The target is a transcriptional repressor from a Cyclobacteriaceae bacterium, and the sequence used may represent one domain of it.

Target sequence: MSELPSRVQELISTPTREEIFKMINSQQDGFTFLDVYTALKNKGINVSITSVQNLLKALSYRGYLKEYNLKKTKTPGRSTIHYKKQHHS

The starting binder is a nanobody, numbered sequentially along its chain: QVQLVESGGGLVQAGGSLRLSCAASGYISSLNEMGWYRQAPGKERELVAGIILQYDATYYADSVKGRFTISRDNAKNTVYLQMNSLKPEDTAVYYCAAGSDKDEGMDYWGQGTQVTVSS

A model of the two together, with the target as the first chain:
């Protein structure tokens, strides 16, 4: 809470988004959507798939997260987006 | 208007295996997620495994990772739970669940199938 950057404060407008954001912040860099979603499910925090995906996209657009792919697999459509937290040095 | 029917439960010795099936019927085009939960007597229902249908992305509770595998058969709208290396603490009623991405959590639940693991 005390470390909520201004560029993301308006995104964290609901209790649901706050829970998702806390889970995102607890991840080590290199995390995926599924890491976040699974962690929420394991804590019994019920959120929709779209809610998690939308917050990840919004945080990436606002520069809080950087998206990257490690590599594409041979399986069609199975490129996995990874995230890391962005900070300015 | 989705119906879920579980099958495959039973009594098994520790170290053994079981395969659960969950057949979905009705308005299944609205579903984007299916999974398995379990409830032991006196305990709250807990996640076992799930699959996000659009991506075939699977996830597991920490307690079953490496032992249980969720999969599906697209042609039959059926989800499976392969349970290997079963332990007495896996004893529970296992429920199939399904949801749409409109609301939080799972919207539909089966009646459950008993799995009992004897030592």
């Amino acid at each position: 809470m005390s470390e909520l950057p201004s560029r993301v404060q308006e995104l964290i407008s609901t209790p649901t988004r706050e829970e998702i954001f806390k889970m995102i912040n607890s991840q080590q860099d290199g995390f995926t959507f599924l890491d976040v979603y699974t962690a929420l499910k394991n804590k019994g925090i019920n959120v929709s798939i779209t809610s998690v995906q939308n917050l990840l996209k919004a945080l990436s657009y606002r520069g809080y997260l950087k998206e990257y792919n490690l590599k594409k697999t041979k399986t069609p459509g199975r490129s996995t987006i990874h995230y890391k937290k962005q900070h300015h040095s | 208007q989705v119906q879920l029917v579980e099958s495959g439960g039973g009594l098994v010795q520790a170290g053994g295996s079981l395969r659960l099936s969950c057949a979905a019927s009705g308005y299944i085009s609205s579903l984007n997620e299916m999974g398995w939960y379990r409830q032991a007597p006196g305990k709250e229902r807990e996640l076992v495994a799930g699959i996000i249908l659009q991506y075939d992305a699977t996830y597991y509770a920490d307690s079953v990772k490496g032992r249980f595998t969720i999969s599906r058969d697209n042609a039959k709208n059926t989800v499976y739970l392969q349970m290997n290396s079963l332990k007495p603490e896996d004893t529970a009623v296992y429920y199939c669940a399904a949801g749409s991405d409109k609301d939080e959590g799972m919207d539909y639940w089966g009646q459950g199938t008993q799995v009992t693991v004897s030592s």

The site centres on the target's helical residues F33, L34, Y37, T38, K41, I49 and T50, with V47 and S48 in an adjoining loop. All structures and outcomes are computed, and none has been tested by experiment. Each trial mutates the binder and is compared with the parent, the best design up to that point.

Trial 1 combines E33I in CDR1 with D101Y in CDR3. Binder E33 hydrogen-bonds to target Y37 and rests against it and I49, while binder D101 hydrogen-bonds to target T50 and to the backbone of I49 and T50. The predicted verdict is greatly reduced binding. The variant has no reliable placement, plausibly because both polar anchors are removed together.

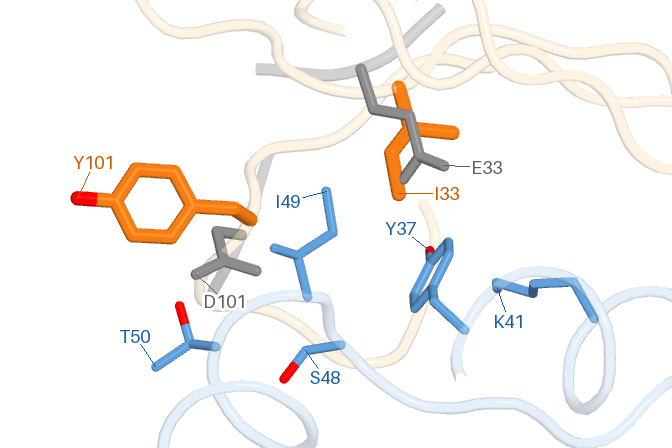
E33I and D101Y near target Y37, I49 and T50, with old side chains gray, new ones orange and target residues blue. These views use one predicted model apiece and draw its polar contacts as dashes; the description keeps to bonds found in a majority of the models.

Trial 2 pairs Y59F in CDR2 with E104Q in CDR3. Binder Y59 lies against target L34, Y37, T38 and K41, and binder E104 against target V47. No effect on affinity is expected, and the parent stays. F59 keeps the tyrosine's contacts, suggesting that the ring matters more than the hydroxyl. Q104 only grazes target N46, and binder E33 gains a salt bridge to target K41 while leaving I49.

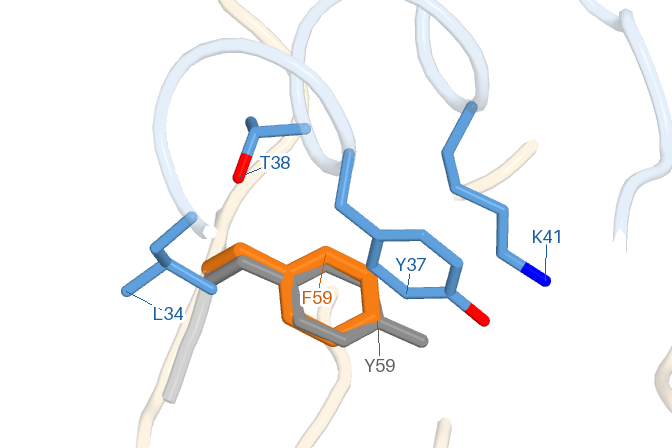
Y59F beside target L34, Y37, T38 and K41.

Trial 3 makes E33F and D101Y, replacing the carboxylates that bond to target Y37 and to the I49–T50 segment. Modelled with the target, the variant appears a much weaker binder. Its position is unresolved, and aromatic bulk seems no substitute for these hydrogen bonds.

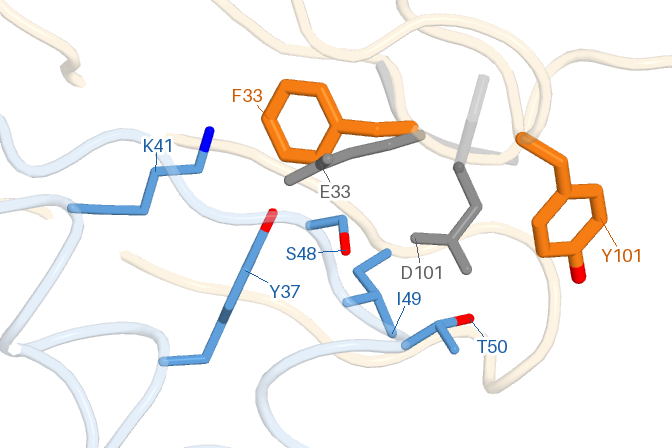
E33F and D101Y near target Y37, I49 and T50, laid onto the parent's pose.

Trial 4 couples D101Y, at the contact with target I49 and T50, with D103F, whose aspartate only brushes target S48. The pair is expected to lower affinity. No dependable pose emerges. The drop is smaller than when D101Y accompanies a mutation of binder E33, hinting that the glutamate contributes in its own right.

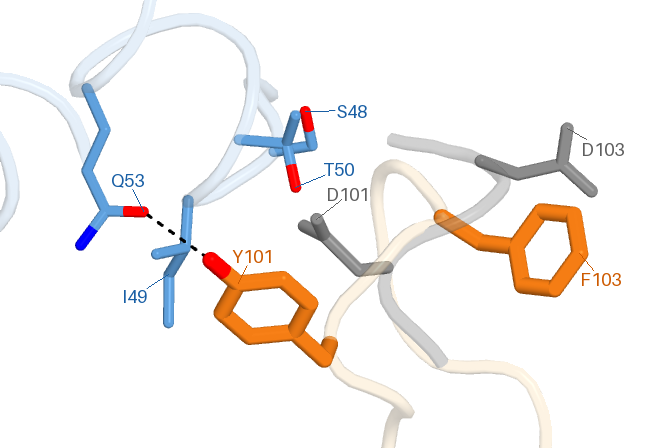
D101Y and D103F near target S48, I49, T50 and Q53.

Trial 5 joins E33F, at the contact with target Y37 and I49, to Y55F in CDR2. Binder Y55 hydrogen-bonds to target Q53 and leans on R78. The computed association is far weaker than the parent's. The complex is poorly defined even with binder D101 intact. Each mutation removes a hydrogen-bonding group, and this trial cannot apportion the loss.

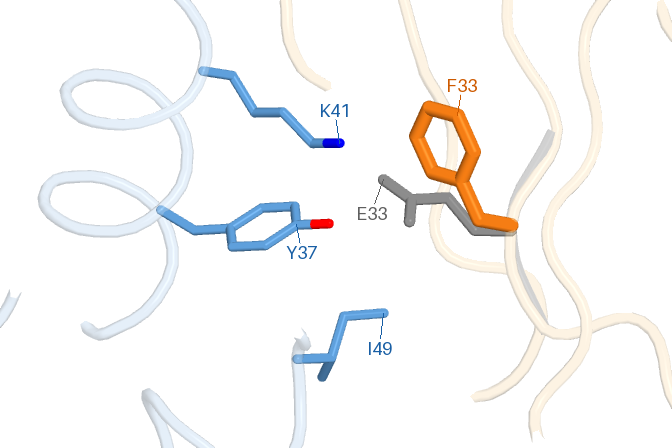
E33F near target Y37, K41 and I49, laid onto the parent's pose.

Trial 6 introduces E33N and D101E at the positions bonded to target Y37 and the I49–T50 segment. Together they yield a much looser binder in the prediction. No trustworthy arrangement is found. Position 33 becomes shorter and neutral and position 101 longer, so polarity alone seems insufficient, and reach or charge probably matters too.

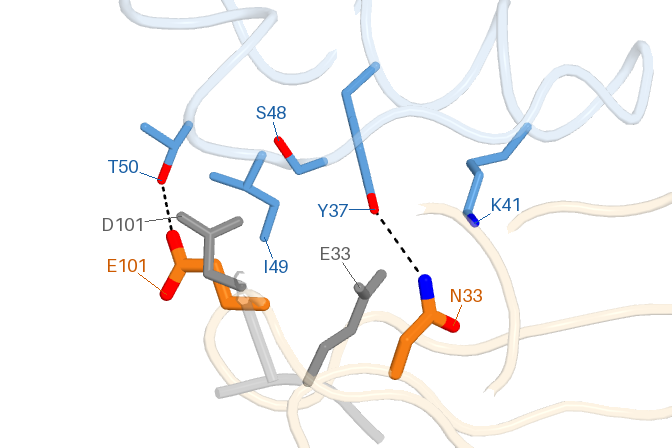
E33N and D101E near target Y37, K41, I49 and T50.

Trial 7 makes T58M and Y59A in CDR2. Binder T58 has only a glancing contact with target L34, whereas Y59 spans target L34, Y37, T38 and K41. The verdict from modelling is sharply reduced binding. The variant does not settle on the site, probably because alanine leaves uncovered the helical surface beneath the ring.

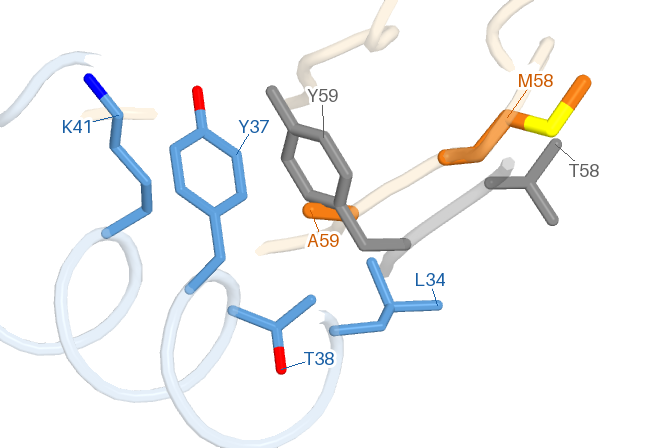
T58M and Y59A beside target L34, Y37, T38 and K41.

Trial 8 applies T58L and Y59Q to the same residues, at the edge of target L34 and along its helix. The expected effect on affinity is strongly detrimental. The pose is again uncertain. Glutamine is larger than alanine but lacks a broad aromatic face, a likely cause, although position 58 changes as well.

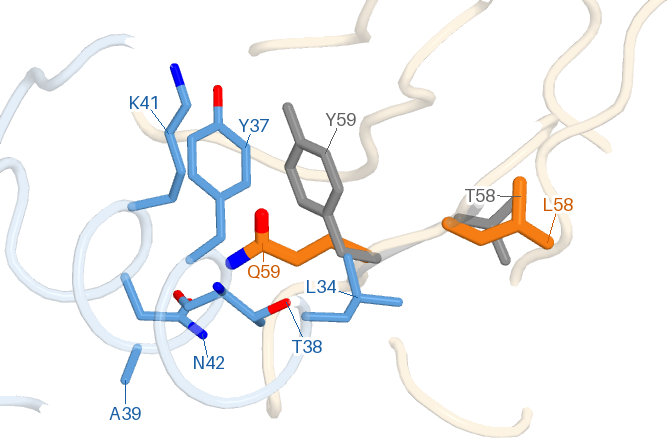
T58L and Y59Q along the target helix from L34 to N42, laid onto the parent's pose.

Trial 9 combines I52F in CDR2 with D101I. Binder I52 nestles among target F33, Y37 and I49, and D101 bonds to the target's I49–T50 segment. In the model, this variant looks a far weaker binder. It cannot be placed with confidence. Phenylalanine may fit the hydrophobic patch poorly, and an isoleucine side chain cannot accept the aspartate's hydrogen bonds.

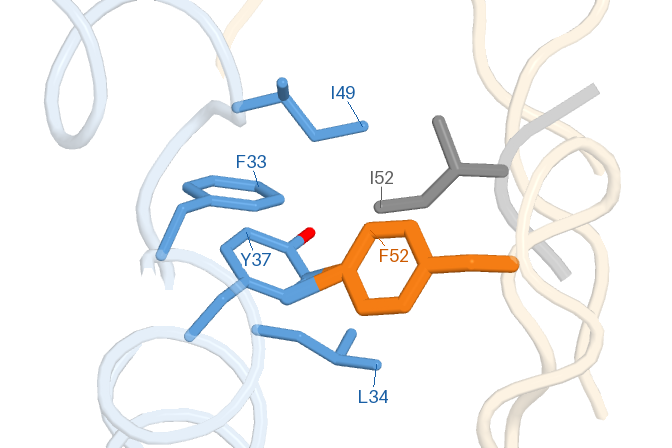
I52F near target F33, L34, Y37 and I49.

Trial 10 makes E33L and I52L, altering two residues that both touch target Y37 and I49. The mutations are expected to lower affinity substantially. No reliable complex results. Loss of the glutamate's hydrogen bond could suffice, so the effect of leucine's different branching at 52 remains unknown.

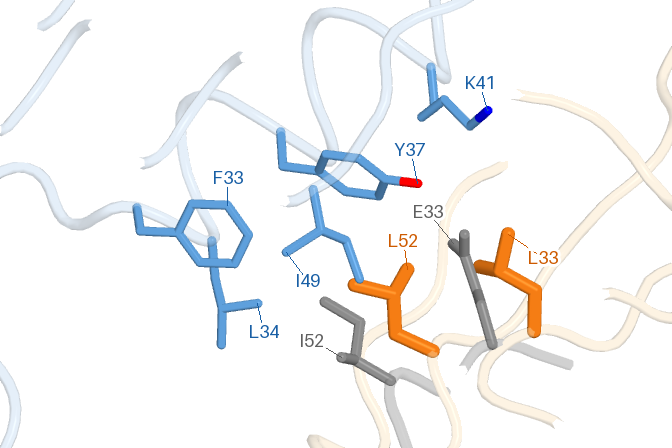
E33L and I52L near target F33, Y37, K41 and I49.

Trial 11 pairs N32I in CDR1 with G105D in CDR3. Binder N32 skims target I49, and G105 lies just within reach of target K41 and N46. The modelled association is weaker than the parent's. Both new residues make contacts, I32 against target I49 and D105 through a hydrogen bond to target N46. However, binder E33 leaves target I49, binder I52 leaves target F33, and binder Y59 leaves target Y37. Gains at the rim seem to come at the expense of central packing.

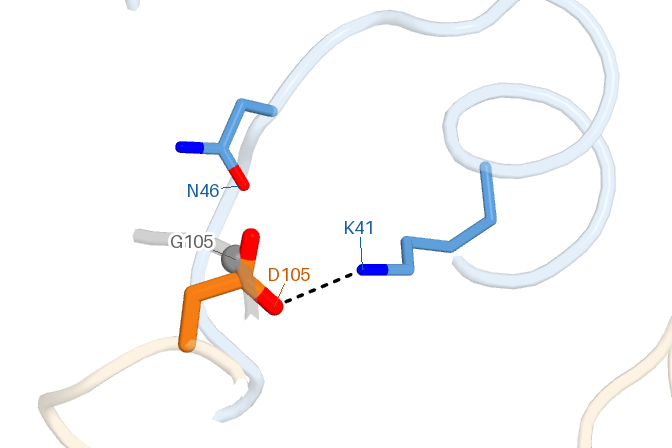
G105D near target K41 and N46.

Trial 12 introduces Y59H and E104R, where the old residues cover the target helix from L34 to K41 and touch target V47, respectively. The pair is predicted to yield a looser binder. The binding mode is unclear. Histidine's smaller, more polar ring may cover the helix less well, and the charge reversal at 104 may also contribute.

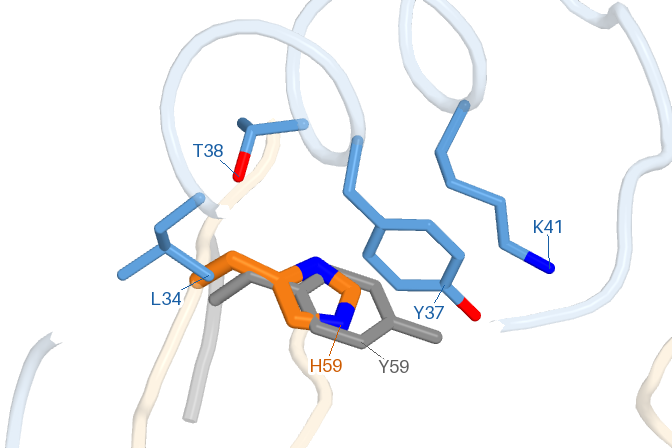
Y59H beside target L34, Y37, T38 and K41.

Trial 13 makes D101F and E104Y, replacing CDR3 carboxylates that meet target I49 and T50 and target V47. The computed verdict is severely reduced binding. No credible pose is obtained, consistent with the target's backbone at I49 and T50 needing a hydrogen-bond partner, though the tyrosine may share responsibility.

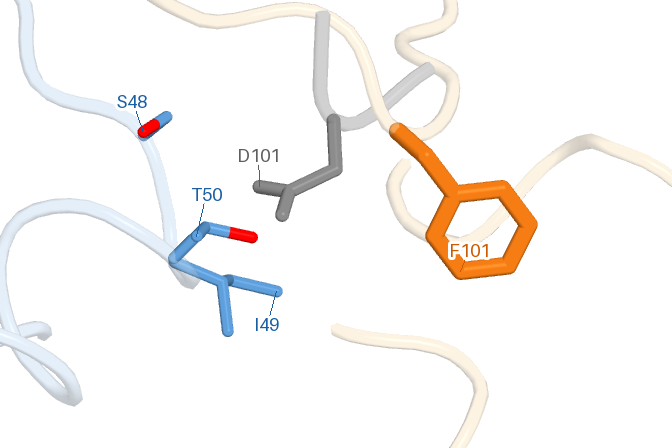
D101F near target S48, I49 and T50.

Trial 14 combines N32K, at the faint contact with target I49, and Y55F, at the residue that bonds to target Q53 and rests on R78. The predicted effect on affinity is beneficial, and the variant becomes the parent. K32 still only skims target I49, F55 merely brushes target Q53, and binder D101 keeps its hydrogen bonds but no longer presses against target T50. These contacts do not explain the gain. The hydroxyl at 55 appears dispensable, however, which points to E33F as the likelier liability in trial 5.

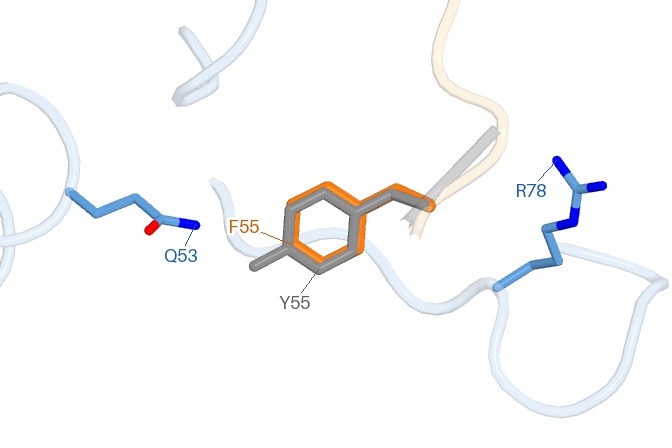
Y55F near target Q53 and R78.

Trial 15 adds Y59R and D103N to the parent carrying N32K and Y55F. Binder Y59 covers the target helix around Y37, and D103 is marginally in touch with target S48. The modelled variant appears a much weaker binder. Its placement is unreliable. Arginine gives up the aromatic ring and brings positive charge near target K41, and either could be unfavorable.

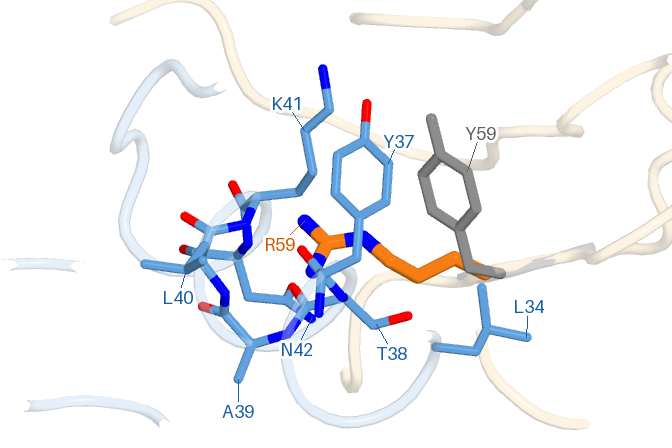
Y59R along the target helix from L34 to N42, laid onto the parent's pose.

Trial 16 makes F55L and G105T. In the parent, binder F55 lightly touches target Q53, and G105 is similarly close to target N46. The pair is expected to raise affinity, and both mutations are carried forward. L55 now lies against target F33, T105 against target N46, and binder D101 gains contact with target S48. Leucine probably extends the hydrophobic contact beside binder I52 while threonine adds surface at the loop, but their contributions cannot be separated.

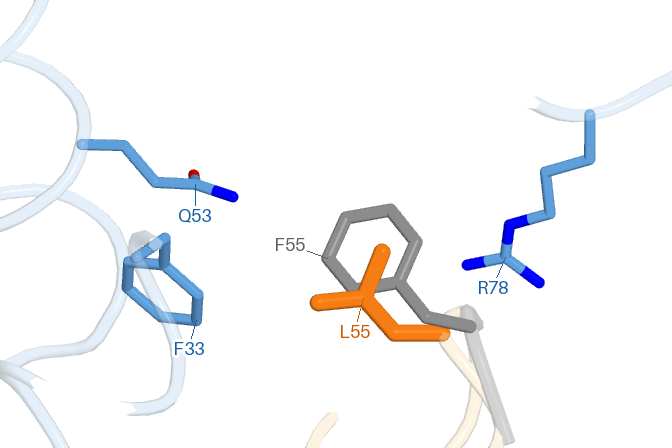
F55L near target F33, Q53 and R78.

Trial 17 applies I52T and L55V to this parent. Both binder residues touch target F33, and I52 also meets target Y37 and I49. The predicted association is far weaker than the parent's. The model finds no secure pose. Both side chains shrink and one turns polar, probably leaving the hydrophobic patch underfilled.

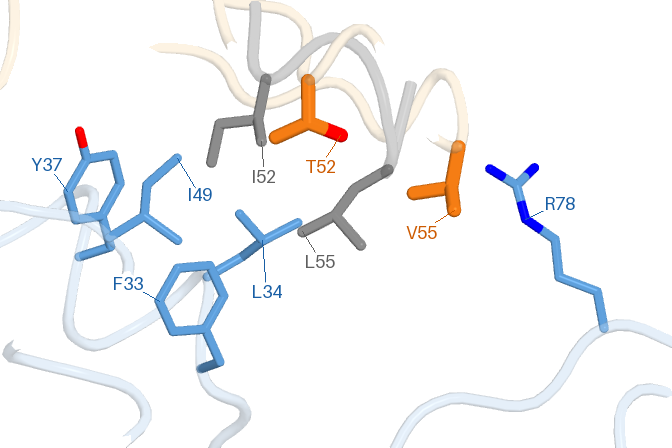
I52T and L55V near target F33, L34, Y37, I49 and R78.

Trial 18 pairs E33F, at the hydrogen bond to target Y37, with T105A, at the contact with target N46. By computation, they yield a much looser binder. The complex is ill-defined, as with every variant containing E33F. Loss of the glutamate is the likelier cause, since earlier parents adopt a pose with only glycine at 105.

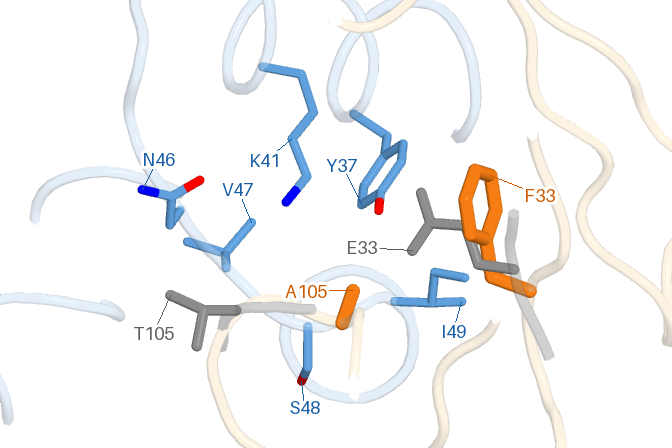
E33F and T105A near target Y37, K41, N46 and I49.

Trial 19 makes E33D and I52A, at residues that share target Y37 and I49, with I52 also touching target F33. The predicted verdict is greatly reduced binding. No convincing pose remains. Aspartate keeps the charge but may fall short of target Y37, and alanine removes most of the hydrophobic side chain at 52.

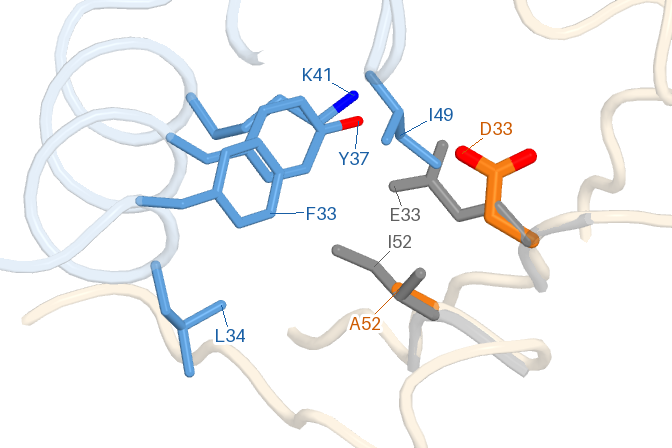
E33D and I52A near target F33, Y37, K41 and I49, laid onto the parent's pose.

The best design is the variant from trial 16, which differs from the start by N32K, Y55L and G105T. It is predicted to bind far better than the starting nanobody, with moderate confidence in the interface.

Final sequence: QVQLVESGGGLVQAGGSLRLSCAASGYISSLKEMGWYRQAPGKERELVAGIILQLDATYYADSVKGRFTISRDNAKNTVYLQMNSLKPEDTAVYYCAAGSDKDETMDYWGQGTQVTVSS

Unmutated residues also make contacts absent at the start. Binder E104 hydrogen-bonds to target T16, the binder's framework Y37 to target K41, and the backbone of binder Y60 and D62 to target N42. Binder Y59 retains target Y37, T38 and K41 but no longer touches L34.

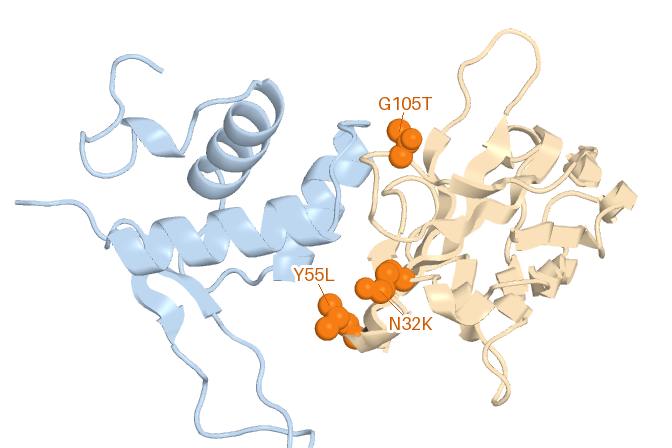
The final complex, with the target pale blue, the binder pale orange and side chains that differ from the start as orange spheres.

For this target, the predictions favor a hydrophobic centre flanked by two acidic anchors. Binder position 33 favors glutamate, which reaches target Y37, and position 101 favors aspartate, which bonds to target T50 and the I49–T50 backbone. Isoleucine at 52 and leucine at 55 suit the patch around target F33. Position 59 favors tyrosine or phenylalanine, lying along the target helix at Y37, T38 and K41. At the rim, lysine at 32 and threonine at 105 accompany the predicted gains. Because mutations always come in pairs, these individual preferences are inferences. The predictions argue against making either anchor hydrophobic or changing its length, shrinking or enlarging I52, placing small or polar residues at 59, and adding rim contacts that displace the central packing.